This site on a Flavobacterium thioredoxin family protein posed a mixed chemical problem: a binder had to meet helices bearing both charged and hydrophobic side chains, and also the exposed backbone of a neighbouring strand. All structures and outcomes here were computational predictions, and none came from an assay.

The target sequence: MNKTLLFLLFIFSGYLHAQGVEWKTNINDAIVLSSKTRKPMLILFTANNLDRELQSQVFNTYDFTDWAKKEVILVRLDLSDSALDEQTKEDNMKLKNAFGVNQIPTVCYTKANFRNNKTTFQFMGKVIYDHKGLRSWMNQSENVLNHEEITD

The starting nanobody, numbered sequentially rather than by an antibody scheme: EVQLQASGGGFVQPGGSLRLSCAASGSLSAIDAVGWFRQAPGKEREFVSAISTSSDRTSYYADSVKGRFTISRDNSKNTVYLQMNSLRAEDTATYYCAPILILSGRPVYIYWGQGTQVTVSS

This is the structural model for those sequences.
């Protein structure tokens, strides 16, 4: 009895420490990191905590965080965050509009290349949460990421 | 969303002319400018020309094309054009059009797809 409880507490504690994946809140920081690591950015557009279900059912899971550490640069752009400076708010809104994000929350996948003081984005696609949990989310995400594997 | 599709490439003799089109699938007001870029085999993609989406229609040109190329915009067709005159063999490349955003004073170029081939050869 006590050994089973201690084992569960140990597993739970280890699980909590493994969930420490960082979300960037400034696109410019993510651009540099995406370029250096050659990982695409997962750019979440959200407002008013509307990403709450997506966070709990997908982003806060162990399988997602383990995948994300290896595959993407996580960026969360909260369009309702009044603490952001005006330039960051402008940048976030320009990106939302240029990517055609018409509903919230939406994820955009894009690679950044920063070279000779020039930034380029290779847009890969958008994913909107279908409310069908982690496996459905991962399938849609991997379809977007793999369809952009173009030689040349 | 603003997806840009380049078209109008082809084969042309030196000294000839060609007009490229960049059709937008969304509102140009969502971006700061439309840019033309080109890439020859084995070379990096380089800037050719850009036009502001604002009412002033400010235009920019690389030195190698000034006086020969003219960029213009037709808002009724949601299309940007690159008129290329006095073409030379060195203008042979795949030409791309891309949205340009100014983020914190820095230009950011967004590539969506394939370009259009221009070949200048006798």
């Amino acid at each position: 009895m006590n050994k089973t409880l201690l084992f569960l507490l140990f597993i739970f504690s280890g699980y909590l420490h493994a969930q420490g994946v960082e979300w960037k809140t400034n696109i410019n920081d993510a651009i540099v990191l995406s370029s250096k690591t050659r990982k695409p950015m997962l750019i979440l557009f959200t407002a008013n905590n509307l990403d709450r279900e997506l966070q709990s059912q997908v982003f806060n899971t162990y399988d997602f965080t383990d995948w994300a550490k290896k595959e993407v640069i996580l960026v969360r752009l909260d369009l309702s965050d009044s603490a952001l400076d005006e330039q960051t708010k402008e940048d976030n809104m320009k990106l939302k509009n240029a990517f055609g994000v018409n509903q919230i929350p939406t994820v955009c996948y894009t690679k950044a290349n920063f070279r000779n003081n020039k930034t380029t984005f290779q847009f890969m696609g958008k994913v909107i949460y279908d409310h069908k949990g982690l496996r459905s989310w991962m399938n849609q995400s991997e379809n977007v990421l793999n369809h952009e594997e173009i030689t040349d | 969303e603003v997806q840009l599709q380049a078209s109008g490439g082809g084969f042309v003799q030196p000294g000839g002319s060609l007009r490229l089109s960049c059709a937008a699938s969304g509102s140009l007001s969502a971006i700061d400018a439309v840019g033309w870029f080109r890439q020859a085999p084995g070379k990096e993609r380089e800037f050719v020309s850009a036009i502001s989406t604002s009412s002033d229609r400010t235009s920019y040109y690389a030195d190698s094309v000034k006086g020969r190329f003219t960029i213009s915009r037709d808002n009724s067709k949601n299309t940007v054009y690159l008129q290329m005159n006095s073409l030379r063999a060195e203008d042979t490349a795949t030409y791309y059009c891309a949205p340009i955003l100014i983020l914190s004073g820095r230009p950011v170029y967004i590539y969506w797809g394939q370009g259009t081939q221009v070949t200048v050869s006798s």

The nanobody's CDR3 loop spanned the site, with residues 101 to 104 on the target helix running through D91, K94, L95 and A98, and residues 108 to 111 along the target strand around F121. Every substitution was made in the binder and judged against the baseline, the best design up to that point.

The first candidate changed I to L at position 110, which basically pushed predicted binding upward, and it became the baseline. Isoleucine had rested on the target's F99 and F121, while leucine kept only F121. Moving the branch away from the backbone may have suited this aromatic patch.

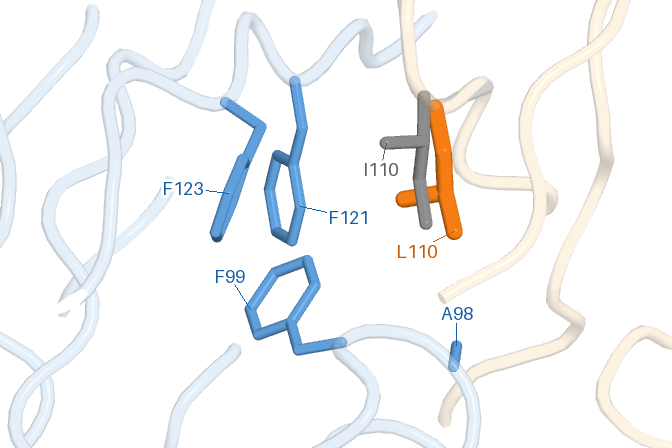
I to L at position 110 near target F99 and F121, with the old side chain gray, the new one orange and target residues blue. Here and below, any dashes link polar atoms that lie close in one sampled model; a bond that most other predictions lack is treated as absent in the text.

With A to H at position 30, in CDR1, modelled binding was about the same as for the baseline, which stood. Alanine had only grazed the helix. Histidine leaned on target N97 and hydrogen-bonded to its backbone, to no evident benefit.

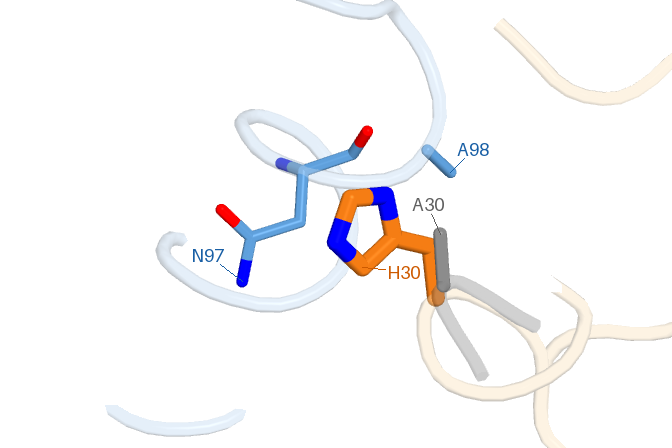
A to H at position 30 beside target N97 and A98.

The model suggested that L to V at position 110 left affinity lower than before. Valine touched target F99 as well as F121, and the pose shifted. Like isoleucine, it branches next to the backbone, a shape that seemed to fit less well here.

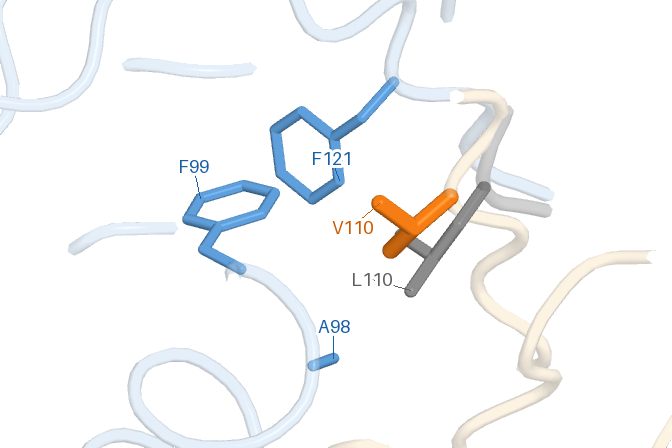
L to V at position 110 with target A98, F99 and F121.

The predicted affinity of a candidate combining A to S at position 30, R to K at position 106 and L to I at position 110 came out behind. Positions 30 and 106 remained at the fringe of the interface, while isoleucine again met target F99 and the pose moved. Undoing the earlier gain at 110 was a plausible cause, though the others could have contributed.

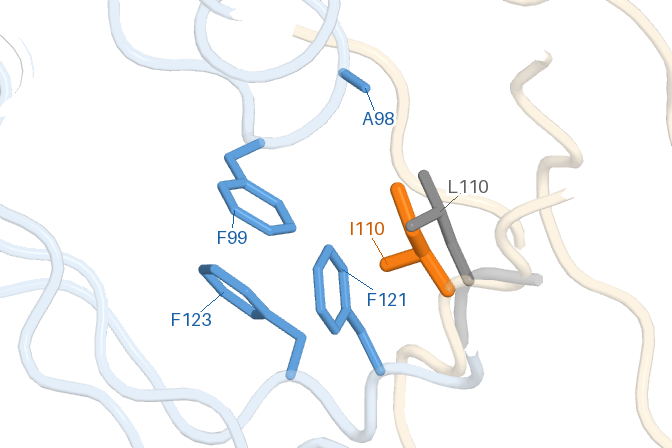
L to I at position 110 among target A98, F99, F121 and F123.

Together, I to V at position 102, P to Y at position 107 and Y to N at position 109 pushed computed binding far downward. Position 102 kept its backbone hydrogen bond to target K94, and 107 still only brushed target T119. Asparagine preserved the backbone pairing with target T119 and F121 but traded contact with K118 for T120. That trade or the loss of proline's rigidity may have mattered.

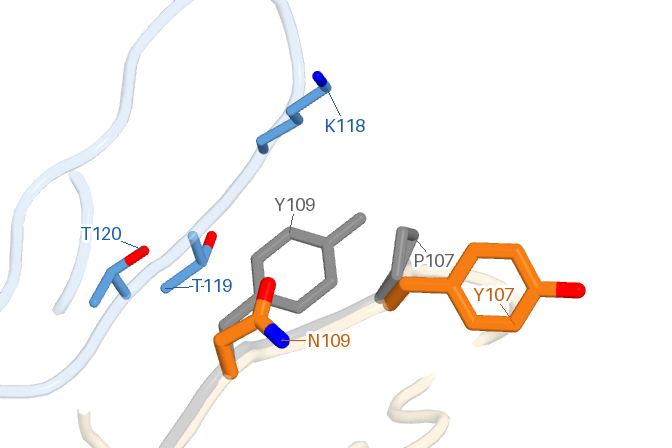
Y to N at position 109 and P to Y at position 107, near target K118, T119 and T120.

With L to M at position 101, binding was predicted to be weaker than for the baseline. Leucine had nestled against target K94, L95 and A98. The unbranched methionine missed L95, suggesting that hydrophobicity needed the appropriate shape.

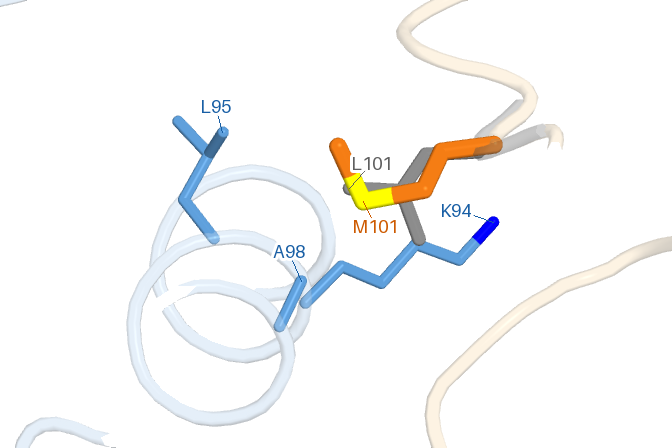
L to M at position 101 against target K94, L95 and A98.

The model suggested that L to F at position 101 left affinity far lower. The ring also missed target L95, and the binder's L103 lost that contact too. Its bulk probably disturbed how the loop sat on the helix, despite a new hydrogen bond from binder R106 to target N28.

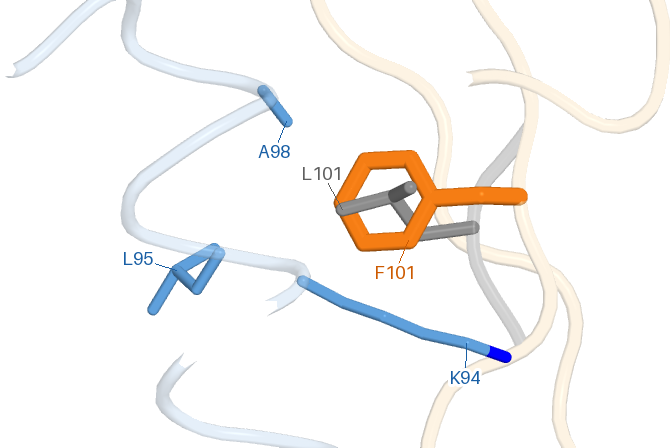
L to F at position 101 against target K94, L95 and A98.

With L to W at position 103, Y to A at position 109 and L to K at position 110, predicted affinity came out far behind. The old side chains had covered target D91, K94, L95, K118 and F121. The candidate could not be placed reliably, so there were no new contacts to compare and no way to apportion the loss.

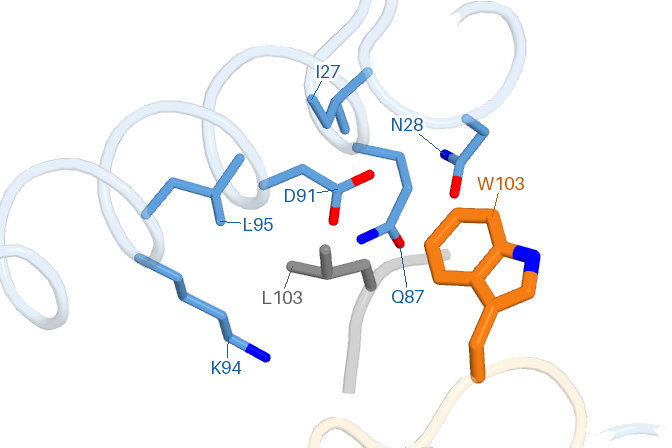
L to W at position 103, overlaid on the baseline pose near target D91, K94 and L95.

Changing D to I at position 32, in CDR1, basically pushed modelled binding downward. Aspartate had formed a salt bridge with target K94. Isoleucine found no lasting contact and the pose shifted, suggesting that the charge pair had helped to position the binder.

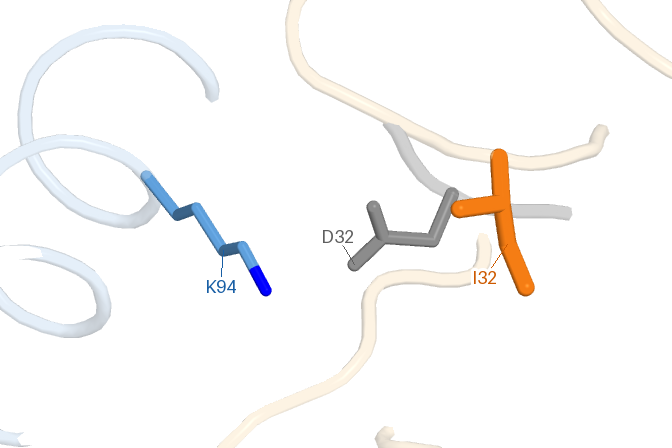
D to I at position 32 beside target K94.

With Y to G at position 111, predicted binding was stronger, and this candidate became the baseline. Glycine gave up tyrosine's contact with target F123 but retained the backbone hydrogen bond to F121. The contacts did not explain the gain, although a freer backbone might have eased the pairing with the strand.

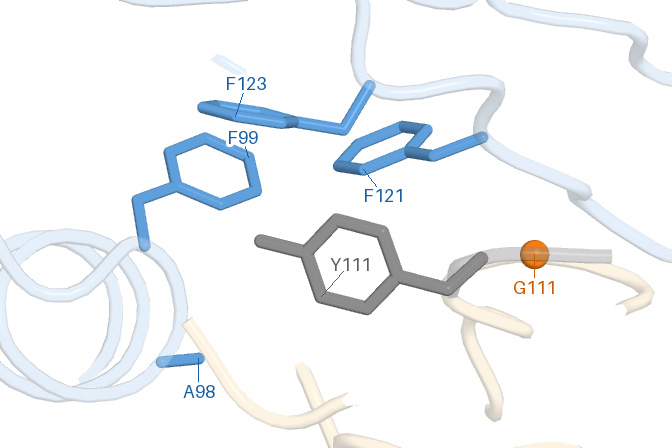
Y to G at position 111 near target F121 and F123.

The model suggested that L to I at position 103, S to Y at position 104 and L to V at position 110 together left affinity far lower. Isoleucine lost target K94. Tyrosine spread over target I27, N28 and T88 and hydrogen-bonded to N92, but forfeited serine's side-chain hydrogen bonds to N28 and D91. Valine, already unfavourable alone, added target A98 and F99, while binder L101 slipped off L95 and A98. New contacts apparently could not replace the original fit.

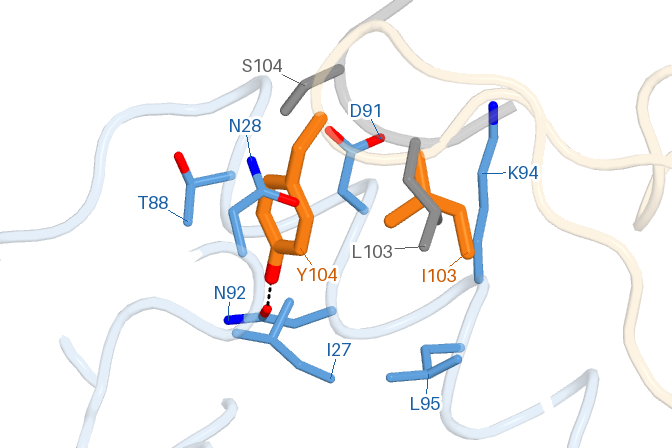
S to Y at position 104 and L to I at position 103, near target N28, D91, K94 and L95.

A candidate with A to T at position 30, R to K at position 106 and Y to M at position 109 came out ahead in computed affinity, and all three were carried forward. Threonine settled against target N97, and lysine had no persistent partner. Methionine kept the backbone pairing and the contact with target K118 while adding T120. Its flexible chain may have suited their aliphatic portions, but no substitution could be credited individually.

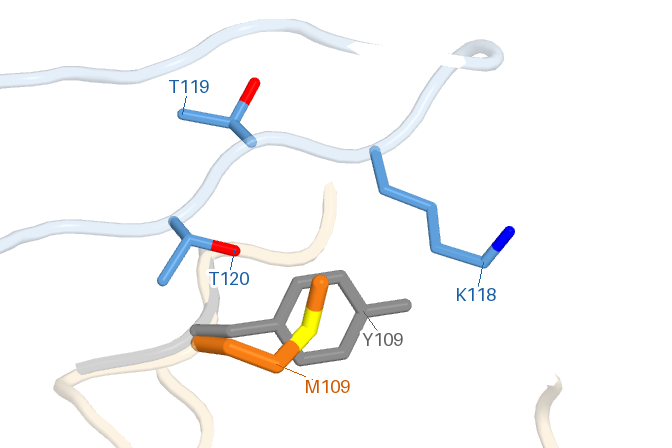
Y to M at position 109 along target K118, T119 and T120.

Changing P to Q at position 107 pushed predicted binding downward. Both residues merely skimmed target T119, yet binder M109 lost its contact with target K118. Proline may have served by holding the loop in shape.

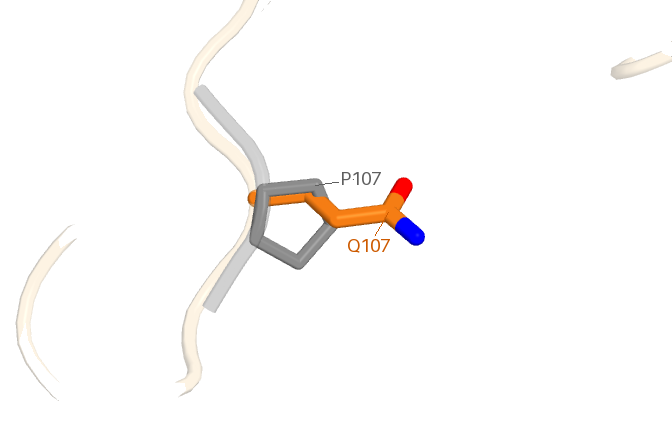
P to Q at position 107, with no target residue near enough to show.

With M to S at position 109, modelled binding was weaker than for the baseline. Serine maintained the backbone pairing and touched target T120 but, like asparagine earlier, did not reach K118. A longer, less polar side chain seemed to add something that backbone bonds could not.

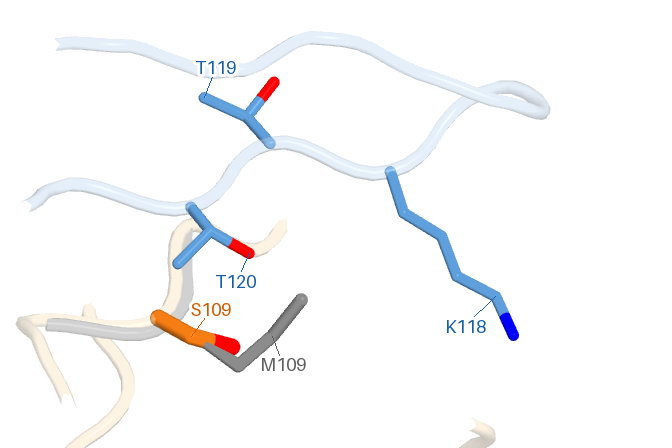
M to S at position 109 along target K118, T119 and T120.

The model suggested that D to M at position 32, S to R at position 104 and G to A at position 111 left affinity far lower. These removed the charge that paired with target K94 and the hydroxyl that bonded to target N28 and D91. No dependable pose emerged, so the cause remained uncertain.

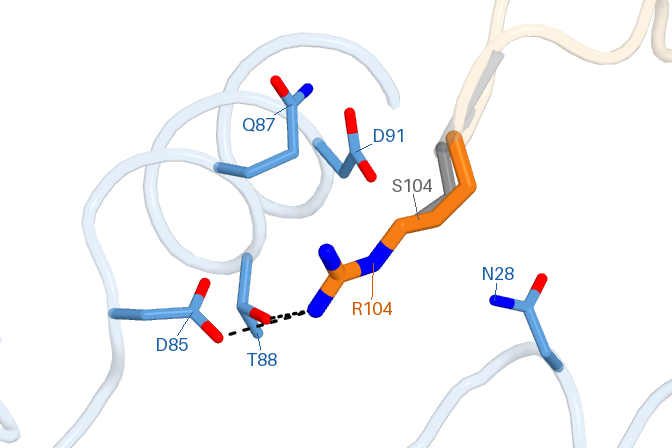
S to R at position 104 near target N28, Q87 and D91.

The predicted affinity of the candidate with Y in place of L at position 101 came out far behind. Tyrosine kept target A98 but lost K94 and L95, and binder T30 and D32 packed less against the helix. Again, a ring appeared too bulky for this spot.

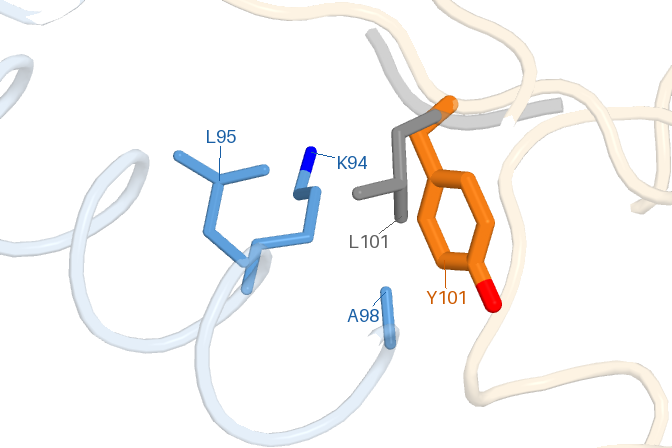
L to Y at position 101 against target K94, L95 and A98.

Retried on the newer baseline, L to F at position 101 pushed computed binding far downward. This time the ring touched target L95, A98 and F121, but both it and binder L103 lost target K94. Of the residues tried at 101, only leucine had engaged K94, L95 and A98 together.

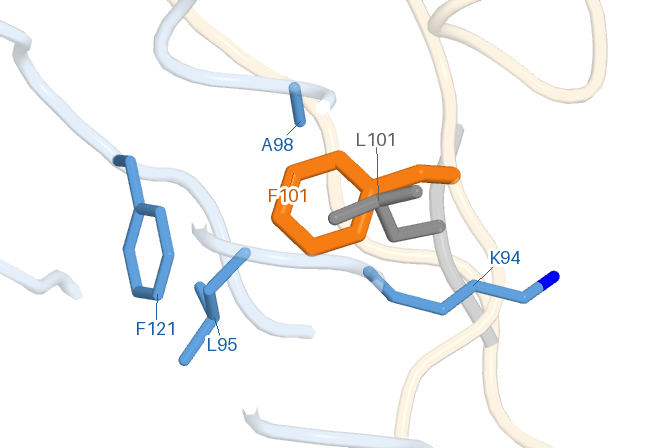
L to F at position 101 with target K94, L95, A98 and F121.

The best design overall carried T30, K106, M109, L110 and G111. It was predicted to bind far better than the starting nanobody, with a confidently modelled interface.

Its sequence: EVQLQASGGGFVQPGGSLRLSCAASGSLSTIDAVGWFRQAPGKEREFVSAISTSSDRTSYYADSVKGRFTISRDNSKNTVYLQMNSLRAEDTATYYCAPILILSGKPVMLGWGQGTQVTVSS

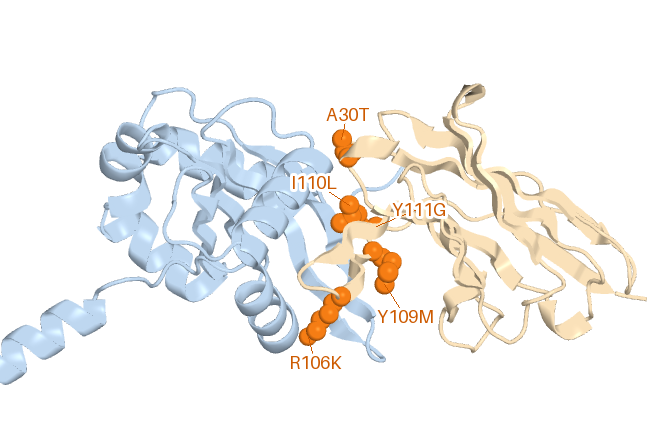
The final complex, with the target pale blue, the binder pale orange and the side chains that differ from the start as orange spheres.

On the target's helical face, the predictions favoured leucine at binder position 101 and an acidic residue at 32 opposite target K94. They also supported keeping binder L103 against the helix and the small, polar S104 beside target N28 and D91, although those were only changed in combinations. Along the strand, they favoured backbone pairing with target T119 and F121, with proline at binder position 107, a long hydrophobic side chain at 109 reaching target K118, leucine at 110 and glycine over tyrosine at 111. The binder's E44 salt bridge to target R115 was present at both start and finish, but untested. The choices to avoid were aromatic rings or methionine at 101, isoleucine or valine at 110, short polar residues at 109 and loss of the charge at 32.